# A minibinder against a Lachnoclostridium sulfurtransferase

The binder covers a mixed surface on its target, a rhodanese-related sulfurtransferase from Lachnoclostridium. On one side, a strand near the start of the chain offers backbone groups for hydrogen bonding, with a tyrosine nearby. On the other, a helix and an adjoining loop present leucines flanked by positively charged arginines.

Target sequence: MSLITIAAKDLMKYIGENSVLIDLREESEYKEGHIPGAVNIVYKGVNETIIDYPKDMVLIFCCDRGNSSLLLGRHYSSLGYKVINVYGGFRAYRGEITVD

The binder has 84 residues and meets this surface with its first and third helices.

Starting design: NNFFGNLTEEELDEIQDELWELLMFIQDNEISPAIRQFLFRYVRRQLKEFKEMFKEAPEENEEDYELIINLLETIIEHLEEQAQ

Predicted structure:
């Protein structure tokens, strides 16, 4: 299985040039503060949330508490993606926050 | 048979945290075959019980039960992968 779960405190160790950090929260939550470098793709459901990145890119999913990211991560890993899920989601993250 | 039919939000949060930690432990460690078989039986039993509780869960707790079920299913998948 190409799905791993990591602690939010370790997130920055996994961000690299061939990875994308995807914030699955609502747009309003993202705009109020998000992890630097995160792209917002709002979770719409497992089959309705479309990720259009190359399969060789590592997908790092982060949501509010971890449920959406784990569901979507299981789905995209079954499609051949390498997926990282962030335990505890944005609520567990204690690092730098941006509003950009 | 489900004594946990009315779990509190605090109890649900604690269970979620324990399952997240178990998932990462299984992911990061090689588990002996004996312990892996024990965990398979334990986690499958918990999955069955939580699916029954979910059928009657209050609407405000549905997401908590969904996450617990999702975690239990993911743990089973990781245990199966280790067994190969």
């Amino acid at each position: 299985m190409s799905l791993i779960t990591i602690a939010a405190k370790d997130l920055m160790k996994y961000i690299g040039e061939n990875s994308v950090l995807i914030d699955l929260r609502e747009e309003s939550e993202y705009k109020e503060g998000h992890i630097p470098g995160a792209v917002n793709i709002v979770y719409k459901g497992v089959n309705e949330t479309i990720i259009d990145y190359p399969k060789d890119m590592v997908l790092i999913f982060c949501c509010d508490r971890g449920n959406s990211s784990l569901l979507l991560g299981r789905h995209y890993s079954s499609l051949g993606y390498k997926v990282i899920n962030v335990y505890g989601g944005f609520r567990a993250y204690r690092g730098e926050i941006t509003v950009d | 048979n489900n004594f946990f039919g009315n779990l509190t939000e605090e109890e649900l949060d604690e269970i979620q945290d324990e399952l997240w930690e178990l998932l990462m432990f299984i992911q990061d460690n090689e588990i002996s075959p004996a312990i892996r078989q024990f965990l398979f039986r334990y986690v499958r039993r918990q999955l069955k019980e939580f699916k029954e509780m979910f059928k009657e869960a209050p609407e405000e707790n549905e997401e908590d039960y969904e996450l617990i079920i999702n975690l239990l299913e993911t743990i089973i998948e990781h245990l199966e992968e280790q067994a190969q």

All structures and binding effects described here are computed, with none measured in the lab. Each variant makes substitutions in the binder and is compared with the baseline, meaning the best design so far.

1. Against the target, the Leu67Glu/Thr74Phe variant is predicted to perform far worse than the baseline. On the binder's third helix, Leu67 originally rests against target Asn67, and Thr74 against target Leu70. The variant has no reliably modelled bound position. A charge at one packing site or a bulky ring at the other could be responsible.

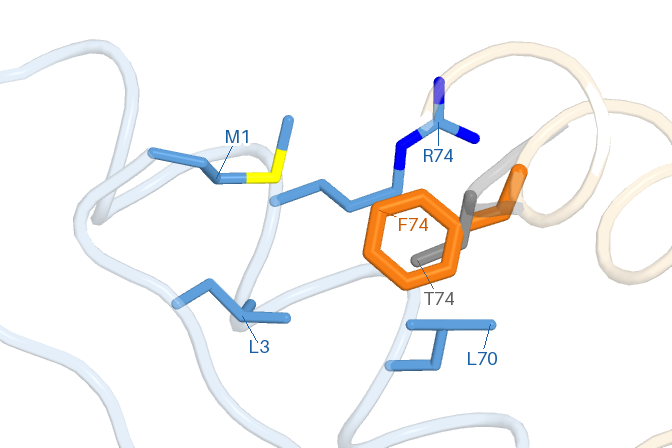
Thr74Phe, with the old side chain in gray, the new one in orange, and target Met1, Leu3, Leu70 and Arg74 in blue. In every panel, a dashed line is a polar contact in that particular model; the discussion ignores those that don't recur across predictions.

2. Relative to the baseline, Met24Gln/Gln27Arg is expected to bind far worse. On the first helix, binder Met24 covers target Thr5 and Tyr87, while binder Gln27 lies along target Ile4 and Thr5 and hydrogen bonds to the latter's backbone. No dependable complex emerges for the variant, perhaps because arginine fits poorly along the strand or glutamine cannot replace methionine's nonpolar contact.

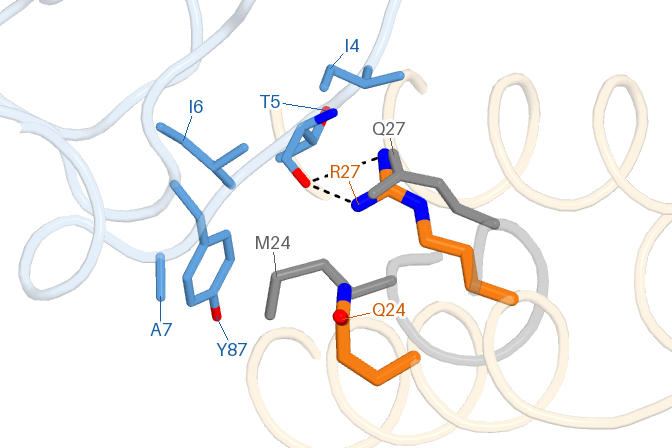
Met24Gln and Gln27Arg beside target Ile4, Thr5 and Tyr87.

3. With Trp20Phe/Glu73Met, predicted affinity stays about level with the baseline. The smaller ring keeps target Thr5 and Tyr87 but lets go of Gly66 and Leu70, and methionine gives up a salt bridge to target Arg74. Binder Leu23, Met24 and Leu67 gain packing, while binder Asn70 loses some contacts. Gains and losses may cancel, and the pair is not kept.

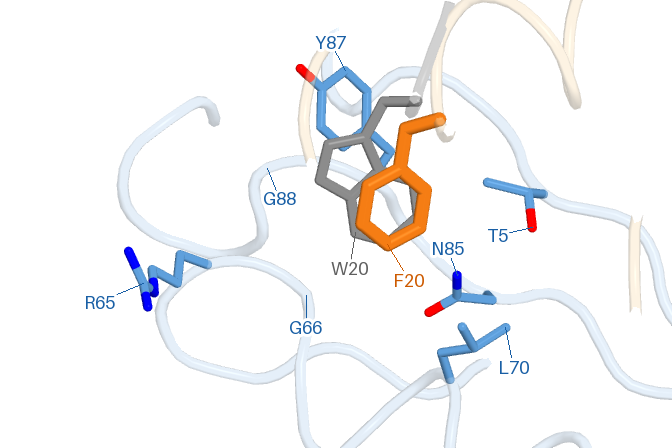
Trp20Phe among target Thr5, Gly66, Leu70 and Tyr87.

4. Computationally, the binder carrying Thr74Trp/Glu81Ser binds much less favorably than the baseline. Binder Thr74 normally meets target Leu70, and binder Glu81 both touches target Met1 and hydrogen bonds to its backbone. The variant cannot be placed with confidence. As in variant 1, a large ring at binder position 74 may crowd the interface, though neither variant tests that alone.

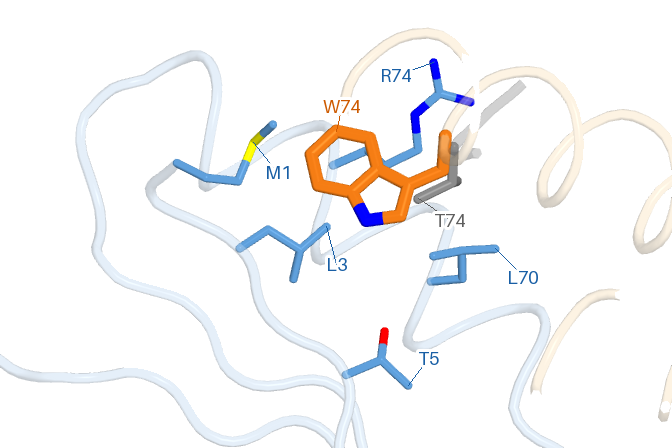
Thr74Trp near target Leu3, Thr5, Leu70 and Arg74.

5. Should Trp20Met/Asn70Tyr be adopted, the target is expected to be held far more weakly. Binder Trp20 spans target Thr5, Gly66, Leu70 and Tyr87. Binder Asn70 hydrogen bonds to target Asn67 and Arg74 while nestling against the target's leucines. With no trustworthy structure for the variant, losing the broad ring and disrupting those hydrogen bonds are both plausible causes.

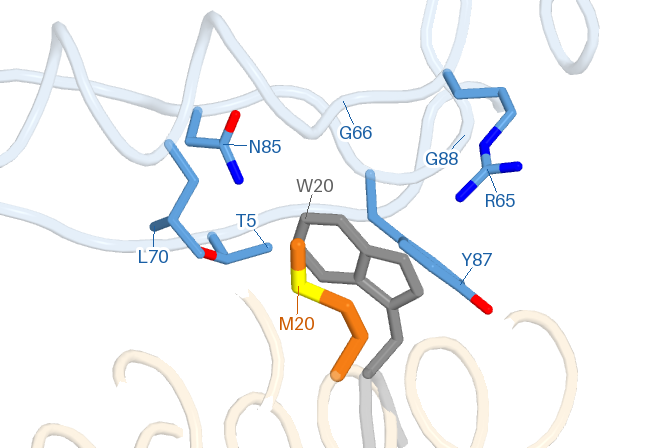
Trp20Met among target Thr5, Gly66, Leu70 and Tyr87.

6. The Asp64Glu/Glu73Ala variant performs worse than the baseline in the predictions. Binder Glu64 preserves the salt bridge to target Arg65, but Ala73 cannot keep the one to target Arg74. Binder Asn70 also loses its hydrogen bond to target Arg74 and its packing against target Leu70. A loosened hold on the target helix is a reasonable explanation.

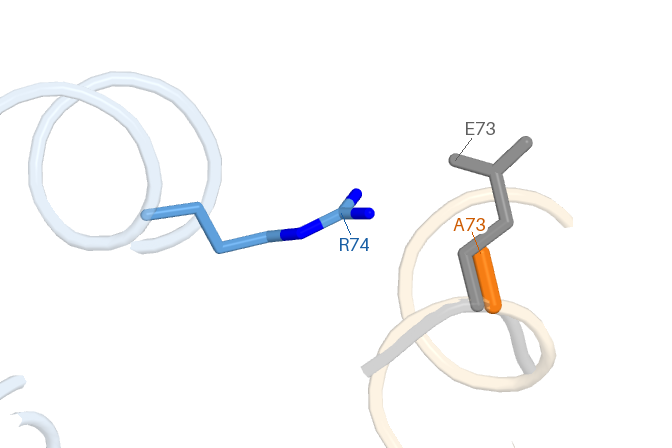
Glu73Ala opposite target Arg74.

7. Compared with the baseline, Asp64Glu/Glu77Tyr is predicted to bind worse. This time binder Glu64 makes no lasting contact, and tyrosine trades a salt bridge with target Arg74 and contact with Met1 for packing against target Leu3 and Arg74. The binder shifts: its Asp13 loses target Arg65, and its Trp20 leaves target Gly66 and Leu70 for Ile6 and Ala7. The new contacts apparently do not repay the lost charge pairs.

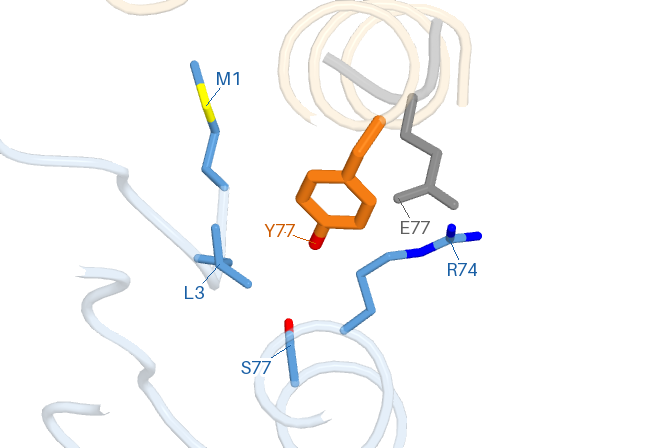
Glu77Tyr near target Met1, Leu3 and Arg74.

8. With Gln27Leu/Glu73Ser, computed affinity falls far below the baseline, and no convincing bound arrangement appears. Leucine's side chain cannot reproduce the hydrogen bond from binder Gln27 to the backbone of target Thr5, and serine cannot form a salt bridge with target Arg74. Weakening the grip on strand and helix together may be too much.

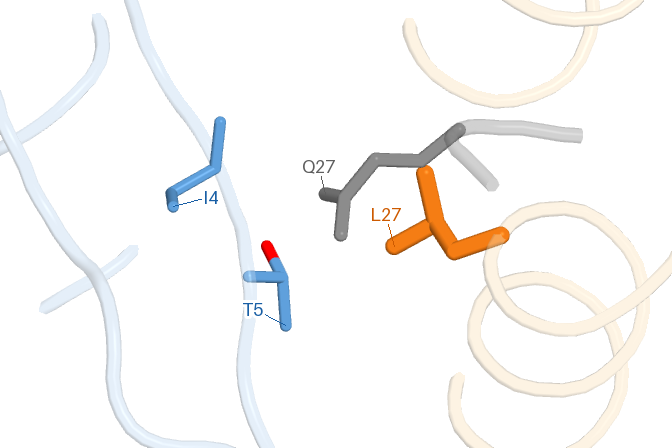
Gln27Leu beside target Ile4 and Thr5.

9. In the calculations, the binder carrying Glu63Ser/Glu66Arg binds less favorably than the baseline. Both glutamates only graze target Asn67; afterward, binder Arg66 does the same and Ser63 has no stable partner. These contacts do not explain the result. One possibility is that a less negative binder is less attracted to the target's arginines.

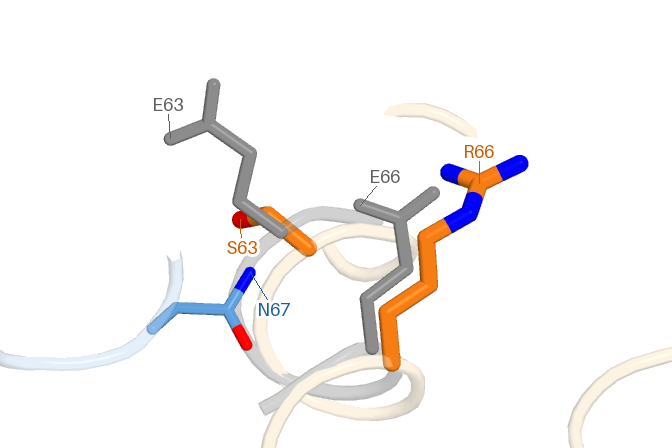
Glu63Ser and Glu66Arg near target Asn67.

10. Adopting Glu21Gln/Gln27Glu is predicted to weaken the hold on the target. Binder position 21 hardly reaches target Tyr87 with either side chain. Binder Glu27 keeps glutamine's strand contacts and adds a hydrogen bond to target Thr5. Elsewhere, binder Thr74 gains contact with target Arg74, but binder His78 loses its hydrogen bond to the backbone of target Leu3. That loss, or the cost of partly burying a charge, may outweigh the gains.

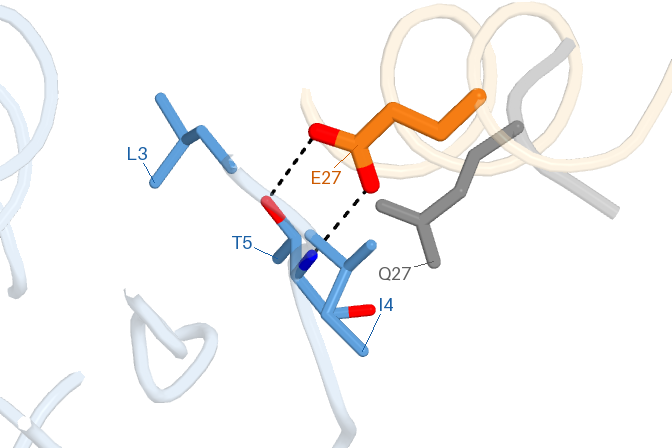
Gln27Glu beside target Leu3, Ile4 and Thr5.

11. Against the target, the Trp20Phe/Glu21Gln variant is predicted to perform better, and it becomes the baseline. Phenylalanine leaves target Gly66 and Leu70 and settles against Thr5, Ile6, Ala7 and Tyr87, while binder Gln21 makes no persistent contact. The binder's backbone at Gln16 and Asp17 now hydrogen bonds to target Tyr87, and binder Leu23 reaches target Thr5, although binder Met24 and Gln27 lose packing. The smaller ring may let the first helix seat better. Variant 3 has the same ring with a different companion and no net gain, so the credit stays with the pair.

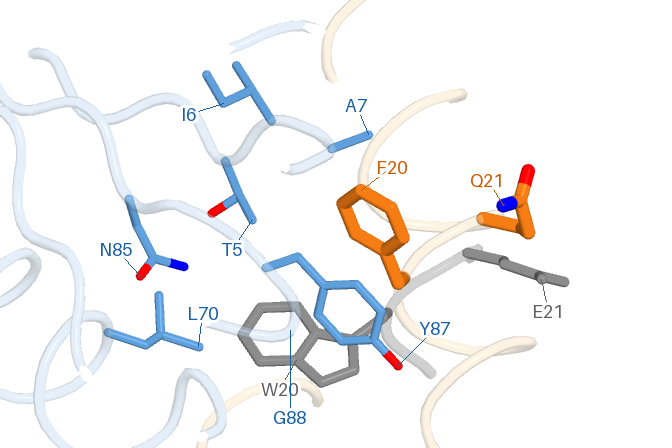
Trp20Phe and Glu21Gln with target Thr5, Ile6, Ala7 and Tyr87.

12. Relative to this new baseline, Leu23Phe/Glu77Arg is expected to bind far worse. Binder Leu23 sits against target Thr5 and binder Glu77 pairs with target Arg74, but the variant yields no reliable complex. Phenylalanine may be too large beside the strand, and the charge reversal could turn attraction into repulsion.

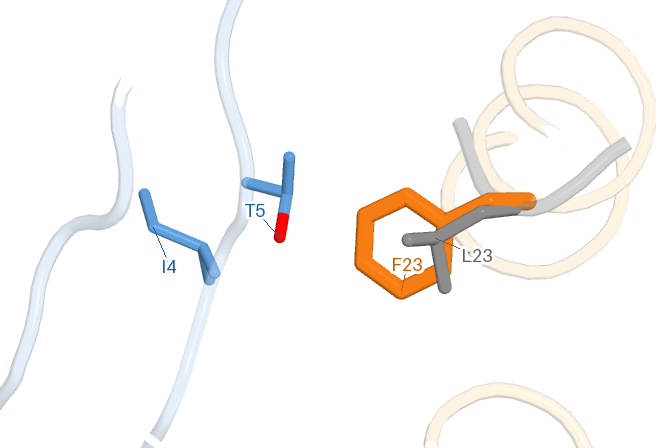
Leu23Phe, overlaid on the earlier design's pose, beside target Ile4 and Thr5.

13. With Asp64Asn/Asn70Val, modelled affinity drops below the baseline. Neutral Asn64 on the binder loses the salt bridge to target Arg65. Valine touches target Leu70, Leu71 and Arg74 but forfeits the hydrogen bonds to target Asn67 and Arg74. Binder Met24 gains packing, while the backbone bonds to target Tyr87 disappear. Nonpolar contact seems an incomplete substitute for these polar links.

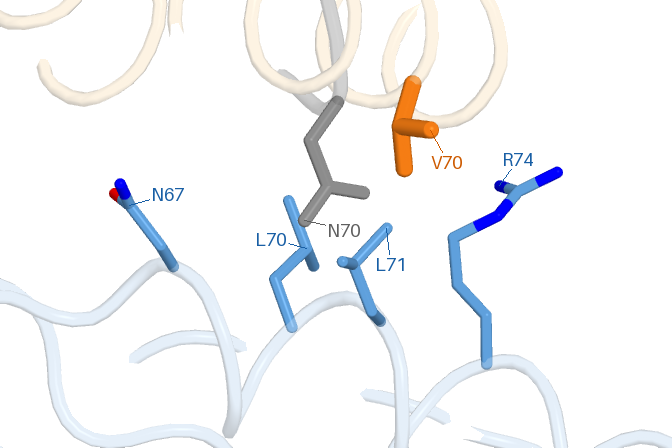
Asn70Val among target Asn67, Leu70, Leu71 and Arg74.

14. Computationally, the binder carrying His78Met/Glu81Asn binds far less favorably than the baseline. The histidine's hydrogen bond to the backbone of target Leu3 goes, as does the glutamate's packing against target Met1, which both new residues merely brush. The backbone bonds to target Tyr87 and binder Phe20's contact with target Ile6 also vanish, despite gains at binder Met24 and Thr74. This end of the third helix may help position the whole binder.

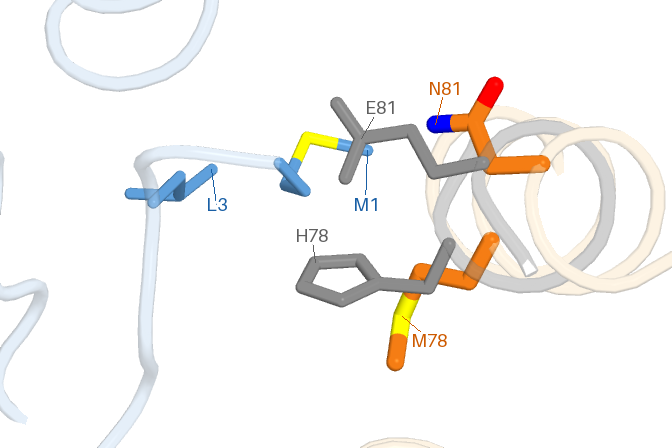
His78Met and Glu81Asn near target Met1 and Leu3.

15. Should Gln16Pro/Leu23Val be adopted, the predicted hold on the target would be far weaker. In the baseline, the backbone of binder Gln16 bonds to target Tyr87, and binder Leu23 contacts target Thr5. The variant's placement is uncertain. Proline lacks the amide hydrogen that helices rely on and may distort the first helix, while valine may fall short of the strand.

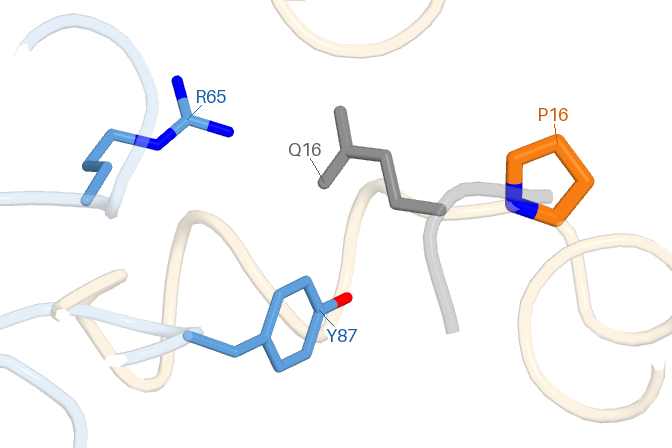
Gln16Pro, overlaid on the earlier design's pose, near target Arg65 and Tyr87.

16. The Gln16Lys/Asn61Lys variant is predicted to perform on par with the baseline and is not kept. Binder Lys16 retains the bond to target Tyr87, as suits a contact made through the backbone, and binder position 61 has no steady partner before or after. Binder Asp64 loses its salt bridge to target Arg65, and binder Thr74 its contact with target Leu70, with no evident net cost.

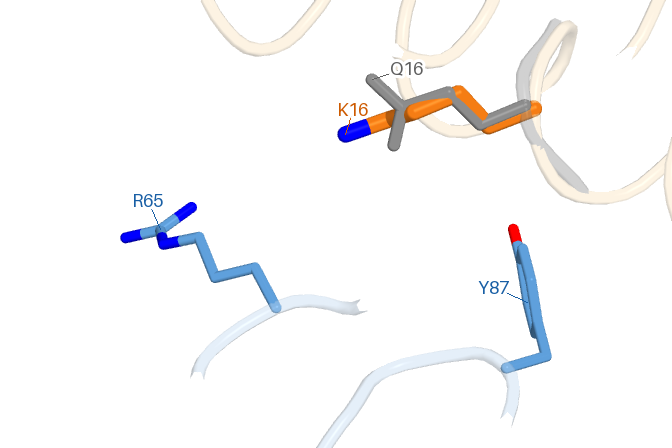
Gln16Lys near target Arg65 and Tyr87.

17. Relative to the baseline, Met24Trp/Glu81Met is expected to bind better, and both substitutions are carried forward. Where binder Met24 only skims target Thr5, tryptophan reaches target Ile6. Binder Met81 lies against target Met1 as glutamate does, but without a charge. Either change could improve the nonpolar fit, and their contributions cannot be separated.

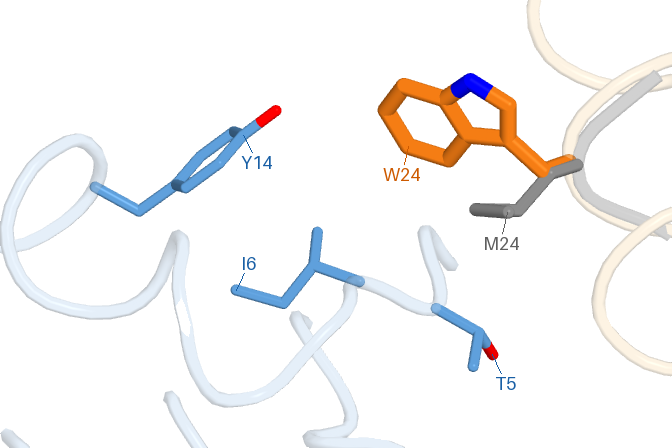
Met24Trp beside target Thr5, Ile6 and Tyr14.

18. With Leu67Val/Met81Glu, predicted affinity is greatly diminished versus the new baseline. Valine keeps contact with target Asn67 and adds target Leu71, while the restored glutamate swaps packing against target Met1 for a hydrogen bond to its backbone. Binder Trp24 and Glu66 gain contacts, but the backbone bonds to target Tyr87 are lost, along with a salt bridge from binder Glu63 to target Arg65. The binder may be seated less well, through either substitution.

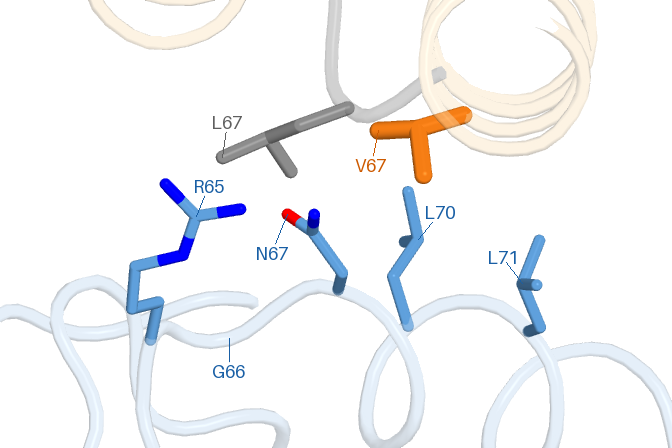
Leu67Val among target Arg65, Asn67, Leu70 and Leu71.

The best design overall is variant 17, which carries Trp20Phe/Glu21Gln/Met24Trp/Glu81Met. It is predicted to bind far better than the starting design, and its interface is modelled with confidence.

Final design: NNFFGNLTEEELDEIQDELFQLLWFIQDNEISPAIRQFLFRYVRRQLKEFKEMFKEAPEENEEDYELIINLLETIIEHLEMQAQ

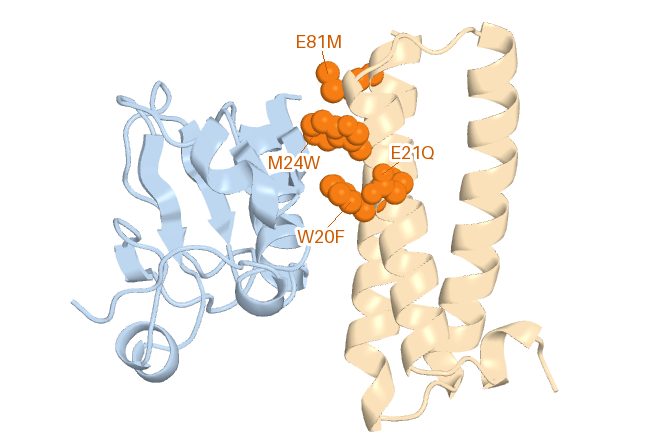
The final complex, with the target in pale blue, the binder in pale orange, and side chains that differ from the start as orange spheres.

## What this target wants from a binder

Along the target's strands, the predictions favor nonpolar packing supported by hydrogen bonds. Binder Phe20 covers target Thr5, Ile6, Ala7 and Tyr87, binder Leu23 meets target Thr5, and binder Trp24 reaches target Ile6. Neutral Gln27 on the binder bonds to the strand's backbone, while the binder's own backbone at positions 16 and 17 engages target Tyr87.

Over the target's helix and loop, they favor modest side chains bordered by acids. Binder Leu67, Leu71 and Thr74 supply packing, and binder Asn70 hydrogen bonds to target Asn67 and Arg74. Binder Glu63 and Asp64 pair with target Arg65, and binder Glu73 and Glu77 with target Arg74. At the end of the third helix, binder His78 bonds to the backbone of target Leu3, and binder Met81 rests against target Met1.

Because substitutions come in pairs, the warnings for single positions are inferences. The predictions discourage large rings at binder positions 23, 70 and 74, proline within the first helix, positive charge facing target Arg74, and replacing Gln27, Leu67, Asn70 or His78 on the binder. They favor added packing when it leaves the existing polar links in place.